The target is a head-tail connector protein from Thauera, or possibly one domain of it.

Target sequence: MSPSLTDLKAFLRVTHDDDDALLTRLMGSALREALAWMDDARLPAVPGPAVEVDLPEDVVQGAFLLVQADYDGDPAKREGYRKAACSLLRPYSKVL

Starting nanobody, numbered sequentially like the target: EVQLVESGGGLVQAGGSLRLSCVASGIIDDYLPMAWYRQPPGNERDWVATILDDRTKYADSVKGRFTVSRDNAKNTLYLQMNSLEPEDTATYYCWDNFNDIWGQGTLVTVSS

In silico complex, binder last:
Amino acid sequence: MSPSLTDLKAFLRVTHDDDDALLTRLMGSALREALAWMDDARLPAVPGPAVEVDLPEDVVQGAFLLVQADYDGDPAKREGYRKAACSLLRPYSKVL
Amino acid sequence: EVQLVESGGGLVQAGGSLRLSCVASGIIDDYLPMAWYRQPPGNERDWVATILDDRTKYADSVKGRFTVSRDNAKNTLYLQMNSLEPEDTATYYCWDNFNDIWGQGTLVTVSS
């Protein structure tokens, strides 16, 4: 699965373009955090001619939850989103 | 709005080197995958290289000769092309996978 801005906006239910730069930066930060946890051997190689980055669906959804935690702006929900993201990412963890 | 501008193309003799640059406007610190593609005259666009963080992958035809790198402080993607051959003649494009945005391309011509 290749993460896209369109899919992220659909996940967040964002229908405008005003935050595209912010969402792009948050997505970069989310992938950086998610990939720091992972065992590279459990990730597919960056695809060749297909132009897509093929990540497991759980990894993409975990990254989207990390973006939601920071984008929503509600401190009461942030911990819940991050906990859900960690649960999705755990099967790919270097430690486990 | 996010835009990509390639530069550094030109005419070079076989065996020569060029470095292409792709400057992103509106992209701030990208930990997102980016790629180089090329379109030889009269042919389809071919994948050249991809970078995600420090992970890189190359087409077999350029492996060992081309190097992709990124300078996040300058929002710039580079393609260092060494040992150029006439078959490398193409318009080179950079691509932002997440935003699905292409640059306008920079022409590289390698003469015998």

All structures here are generated by a model, and every effect on binding is predicted from them rather than measured.

The first step is L52F+F98L, and the modelled interface deteriorates. In the starting nanobody, L52 of CDR2 only grazes target L35 and V53, whereas F98 of CDR3 lies against target P3, S4, L5, T24 and M27 and makes a backbone hydrogen bond with L5. The variant cannot be placed with confidence. Leucine may be too small to replace that ring, but the two replacements cannot be judged separately.

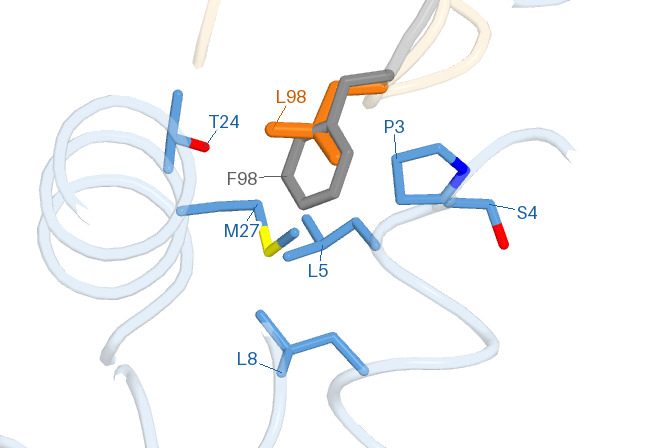
F98L beside target P3, S4, L5, L8, T24 and M27, with the old side chain gray, the new one orange and target residues blue. These views use one predicted model apiece and draw its polar contacts as dashes; the text counts only contacts that most of the models share.

With D29E+P33R, both in CDR1, predicted binding is weaker. Binder D29 has no steady partner at this stage, while P33 rests on target V53, and the variant finds no reliable pose. Arginine puts a long, charged chain where a compact ring meets a hydrophobic residue, which is a plausible cause, although E29 could also contribute.

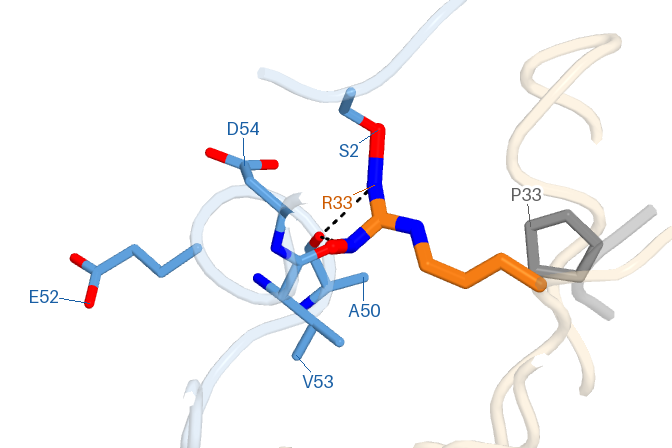
P33R near target S2, A50, E52, V53 and D54.

Y31F leaves predicted affinity essentially unchanged. This CDR1 tyrosine lies along a target helix, touching G28, L31, R32 and L35, and phenylalanine keeps all but G28. Elsewhere, binder D29 forms a salt bridge with target R32, binder K57 leans on target V46, and F98 reaches target L8, with no net benefit. The hydroxyl seems dispensable, and the starting design remains the incumbent.

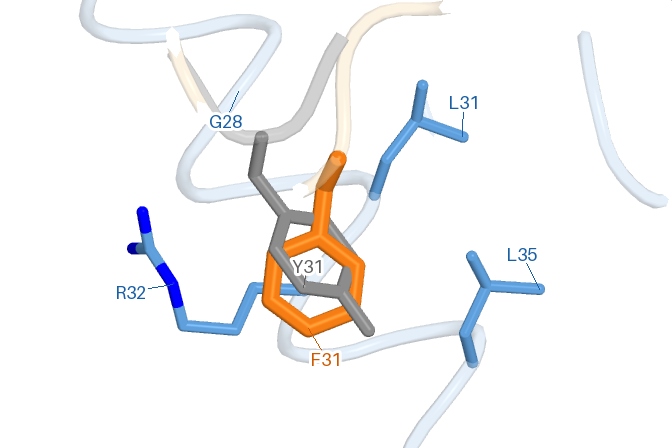
Y31F with target G28, L31, R32 and L35.

The predicted effect of L32S is negative. The CDR1 leucine covers target T24, M27 and G28, and with serine in its place there is no dependable model of the complex. A small polar side chain presumably leaves that helical surface uncovered, though the leucine might also help to shape its own loop.

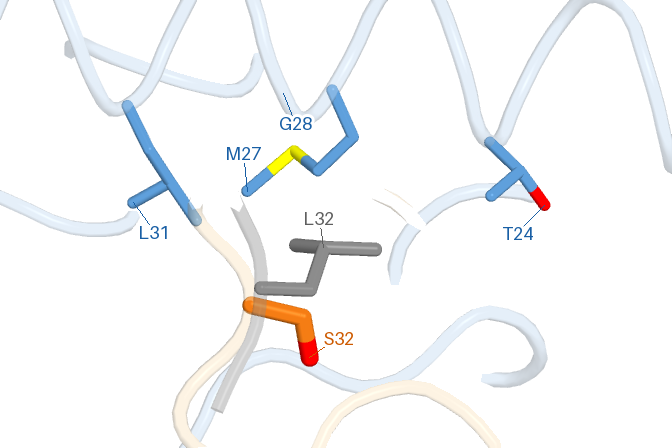
L32S next to target T24, M27, G28 and L31.

Next comes L52W, and predicted affinity increases. Where leucine hardly reached target L35 and V53, tryptophan sits against both and extends to P44 and P47. The broad indole appears to fill a hydrophobic space between the helix and the loop that follows it.

The surroundings adjust too. Binder D29 pairs with target R32, binder A35 meets target V51, and binder Y37 hydrogen bonds to the backbone of target P49. Binder L32 leaves target M27, and the salt bridge from binder R55 to target D40 disappears. W52 is carried forward in the new incumbent.

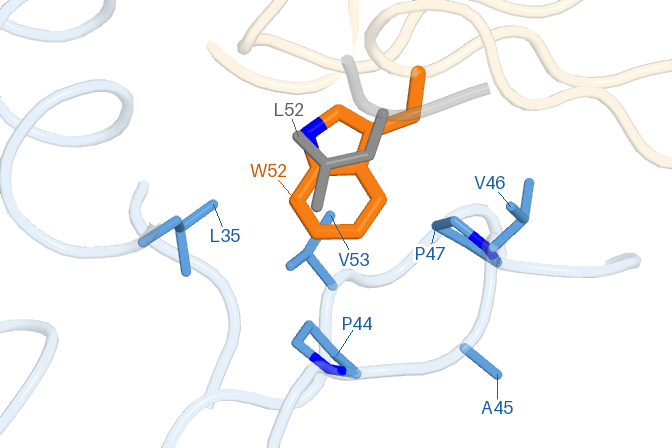
L52W among target L35, P44, V46, P47 and V53.

On that background, Y31D makes predicted binding weaker. Aspartate gains a salt bridge with target R32 and still touches G28, but it gives up the tyrosine's contacts with target L31 and L35. The exchange suggests that covering those leucines is worth more here than an ion pair with the arginine, which binder D29 already engages in the incumbent.

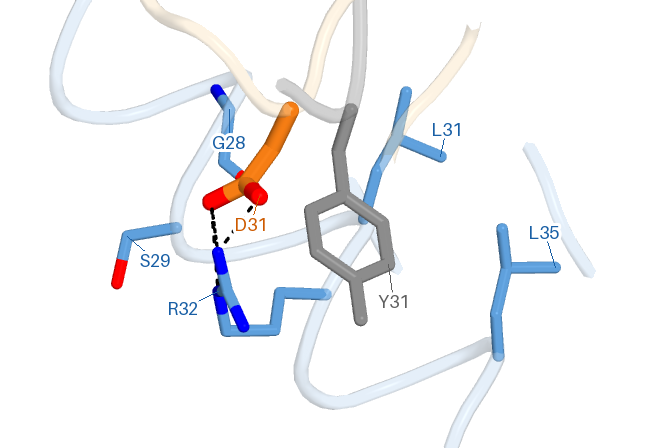
Y31D facing target G28, L31, R32 and L35.

The modelled interface improves with Y31M. Methionine keeps the contacts with target L31, R32 and L35 but not G28, while binder L32 also loses target G28 and F98 loses target L8. The contacts alone do not explain the gain, since phenylalanine touched the same residues to no advantage. A flexible hydrophobic chain may simply settle between the leucines better than a rigid ring does. M31 joins W52 in the incumbent.

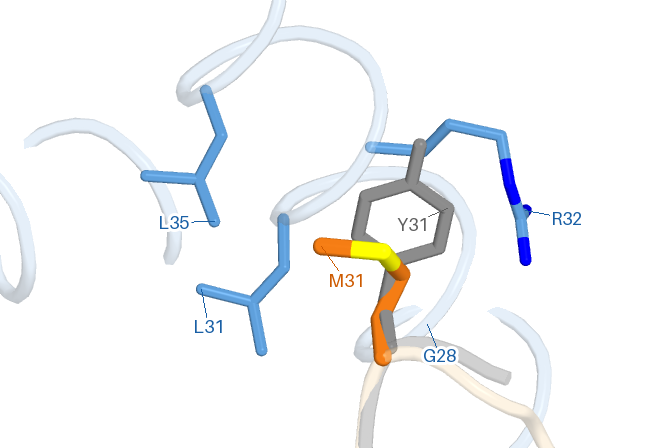
Y31M against target G28, L31, R32 and L35.

R55K+F98Q brings a large decrease in predicted affinity. In the incumbent, R55 of CDR2 hydrogen bonds to the backbone of target P44 and lies against V46, and F98 still occupies the patch around target L5 and M27. No trustworthy pose emerges for the variant. Lysine keeps the charge but lacks the flat guanidinium group, and glutamine brings a polar amide to a largely hydrophobic site, so either could be responsible.

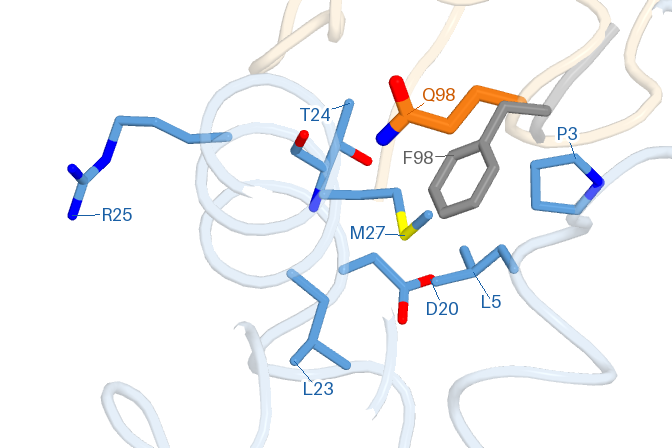
F98Q, with the variant laid onto the earlier design's pose, near target P3, L5, L23, T24 and M27.

Predicted binding is much weaker with D29I. The aspartate by now touches target G28 and forms its salt bridge with R32, whereas isoleucine makes no lasting contact with the target. A new contact between binder I27 and target T24 does not compensate. Although it sits close to hydrophobic position 31, position 29 seems to be valued for its charge.

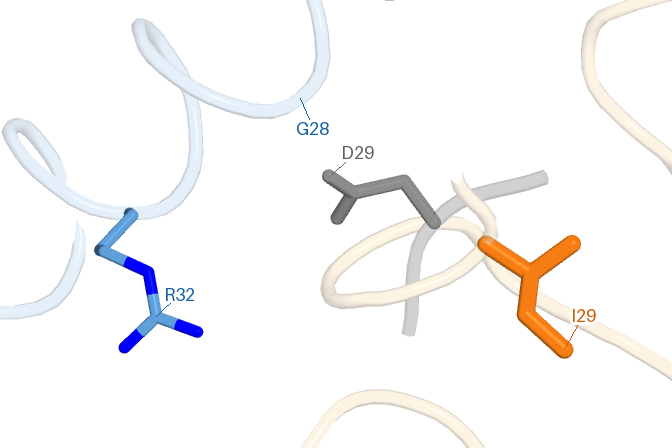
D29I with target G28 and R32.

For N97H+F98W in CDR3, the predicted effect is positive. Binder N97 had a hydrogen bond to target S2, and histidine both rests against that residue and bonds to its backbone. Tryptophan retains everything F98 did, including the backbone hydrogen bond with target L5, and adds a contact with L8 and a hydrogen bond to T24. An indole suits such a site, offering a wide nonpolar face with a hydrogen bond donor on its edge.

In CDR1, I27 picks up target T24 and D29 loses target G28. This step cannot divide the credit between the two replacements, and both pass into the incumbent.

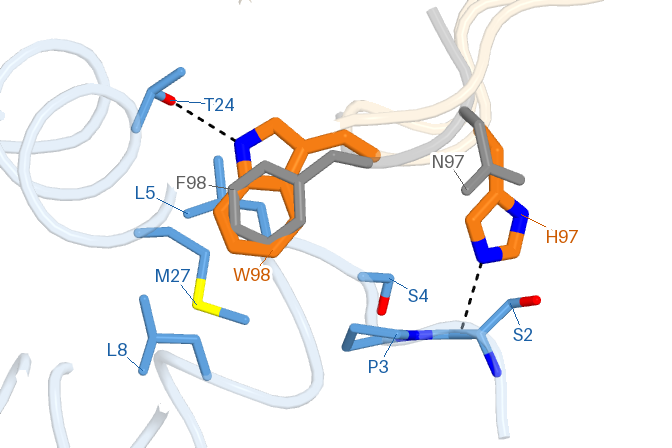
N97H+F98W alongside target S2, P3, L5, L8, T24 and M27.

M31Y+W98F restores two starting residues, and the modelled interface deteriorates sharply. Tyrosine touches the same target L31, R32 and L35 as methionine, and phenylalanine keeps the tryptophan's packing partners and backbone bond but loses the hydrogen bond to target T24. Binder H97 shifts its packing from target S2 to E52, and binder T50 leaves target V46. Binder D29 regains target G28, and Y37 regains its bond to the backbone of target P49.

These modest changes hardly account for so large a drop. The result agrees with the earlier preference for M31 and hints that W98 matters too, without separating them.

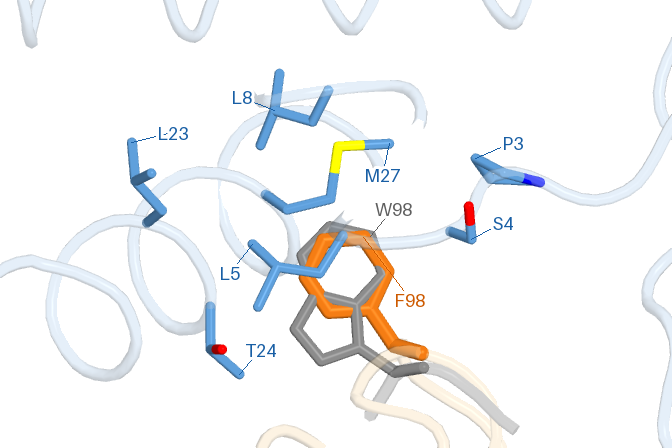
W98F surrounded by target P3, L5, L8, L23, T24 and M27.

With T56I+W98I, predicted affinity decreases steeply. T56 of CDR2 only brushes target V46, while W98 spans the site from target P3 to M27, and the variant has no convincing placement. The loss of the indole is the likelier cause, since isoleucine is hydrophobic but much smaller and cannot bond to T24. A contribution from I56 is not excluded.

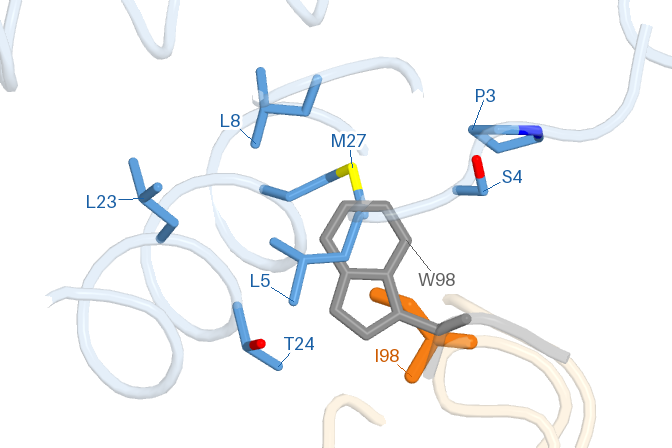
W98I with target P3, L5, L8, L23, T24 and M27.

W98H on its own has a strongly negative predicted effect. Histidine is aromatic and can donate a hydrogen bond, yet the model no longer settles on a pose. This isolates position 98, and suggests that a small, polar ring cannot replace the surface that tryptophan presents to target L5, L8 and M27.

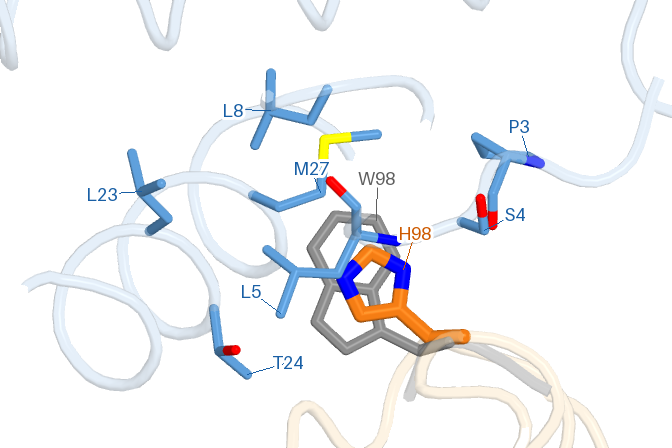
W98H, with the variant laid onto the earlier design's pose, beside target P3, L5, L8, T24 and M27.

The next step, K57G+N99F, makes predicted binding stronger. In CDR3, N99 was only at the fringe of target L5, and phenylalanine now presses against it, extending the hydrophobic cover beside W98. In CDR2, K57 lay against target V46, which glycine scarcely reaches. The added ring is the more visible explanation, but removing the lysine could also relieve crowding or let the backbone relax. Neither is tested alone, and the incumbent takes both.

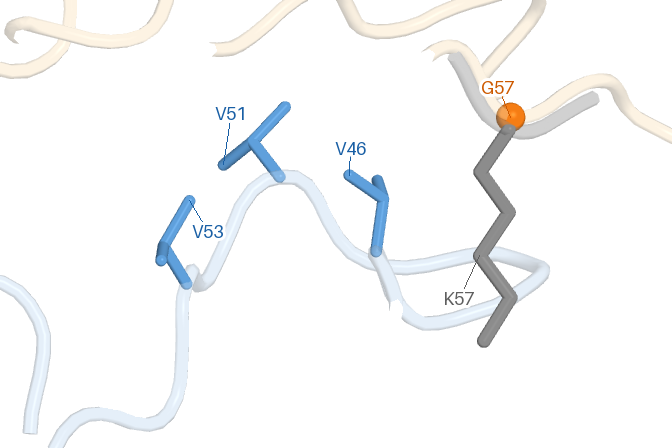
K57G near target V46, V51 and V53.

Predicted affinity falls a long way with W98N. Asparagine preserves the backbone pairing with target L5 and a hydrogen bond to T24, still touches L5, and even adds a bond to its backbone. What goes is the packing against target P3, S4, L8, T24 and M27, and a renewed contact between binder L32 and target M27 does not make up for it. With the hydrogen bonds intact, this is good evidence that position 98 depends on the surface it buries.

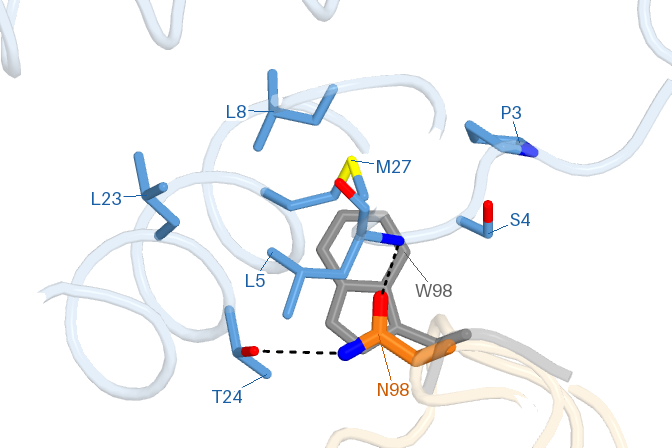
W98N amid target P3, S4, L5, L8, T24 and M27.

D29Y causes the modelled interface to deteriorate markedly. The salt bridge from position 29 to target R32 is gone, the tyrosine finds no steady partner, and the nanobody shifts. Binder I28 and D30 take over R32, the latter through a salt bridge, but binder M31 trades target L31 for A36, W52 loses target L35, and H97 loses its bond to the backbone of target S2. The original ion pair may therefore help to hold the hydrophobic contacts in register.

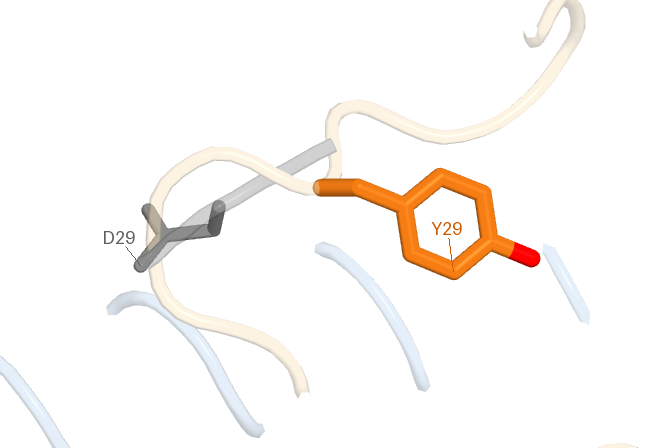
D29Y, with the old binder laid onto the new pose and no target residue close enough to be drawn.

With D29F+W98E, predicted binding is far weaker. The pair removes the salt bridge to target R32 and puts a carboxylate where the indole covered target L5, L8 and M27, and no credible pose results. Other single replacements at each position were already costly, so both probably contribute.

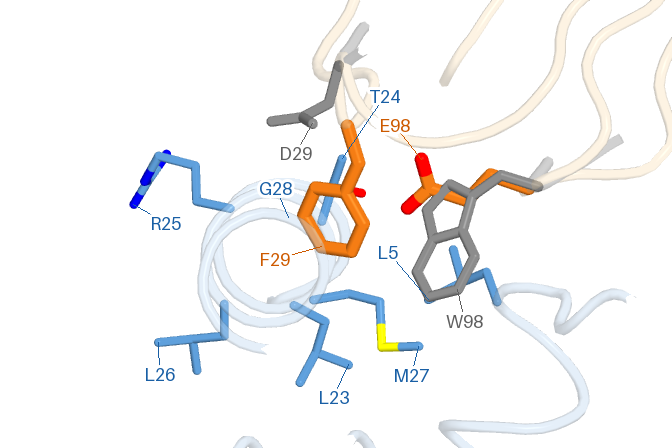
D29F+W98E, with the variant laid onto the earlier design's pose, near target L5, L23, T24, R25 and M27.

The best design of the run is thus Y31M+L52W+K57G+N97H+F98W+N99F. Its predicted binding is much stronger than that of the starting nanobody, and its interface is modelled with confidence.

Final sequence: EVQLVESGGGLVQAGGSLRLSCVASGIIDDMLPMAWYRQPPGNERDWVATIWDDRTGYADSVKGRFTVSRDNAKNTLYLQMNSLEPEDTATYYCWDHWFDIWGQGTLVTVSS

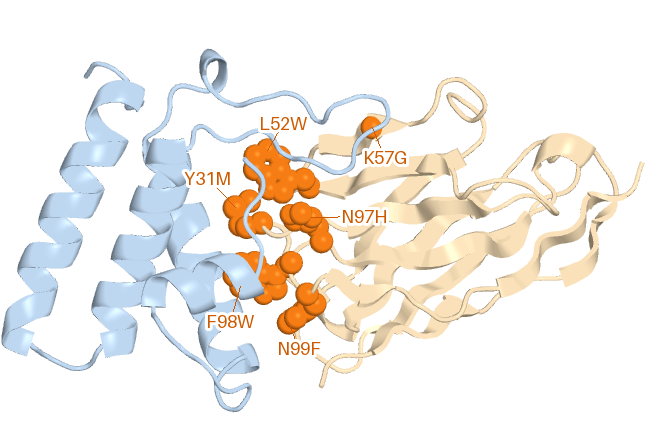
The whole final complex, with the target pale blue, the binder pale orange and the side chains that differ from the start as orange spheres.

For this target, the predictions favor generous hydrophobic packing supported by a few well-placed polar contacts. Binder position 98 prefers tryptophan, which covers target P3, S4, L5, L8, T24 and M27 while hydrogen bonding to T24 and the L5 backbone. H97 at target S2 and F99 at target L5 flank it, though each arrived as part of a pair. Position 52 also favors tryptophan, finally lying against target L35, V53 and L55. Position 31 does best with flexible methionine against target L31 and L35, and position 29 with aspartate opposite target R32. Binder P33, W47, T50, R55 and W95 complete the cover of the target loop from L43 to V53, although none is tested alone.

The predictions argue against smaller or more polar residues at binder position 98, even when they preserve its hydrogen bonds, and against aspartate at 31, serine at 32, or an uncharged, bulky residue in place of D29.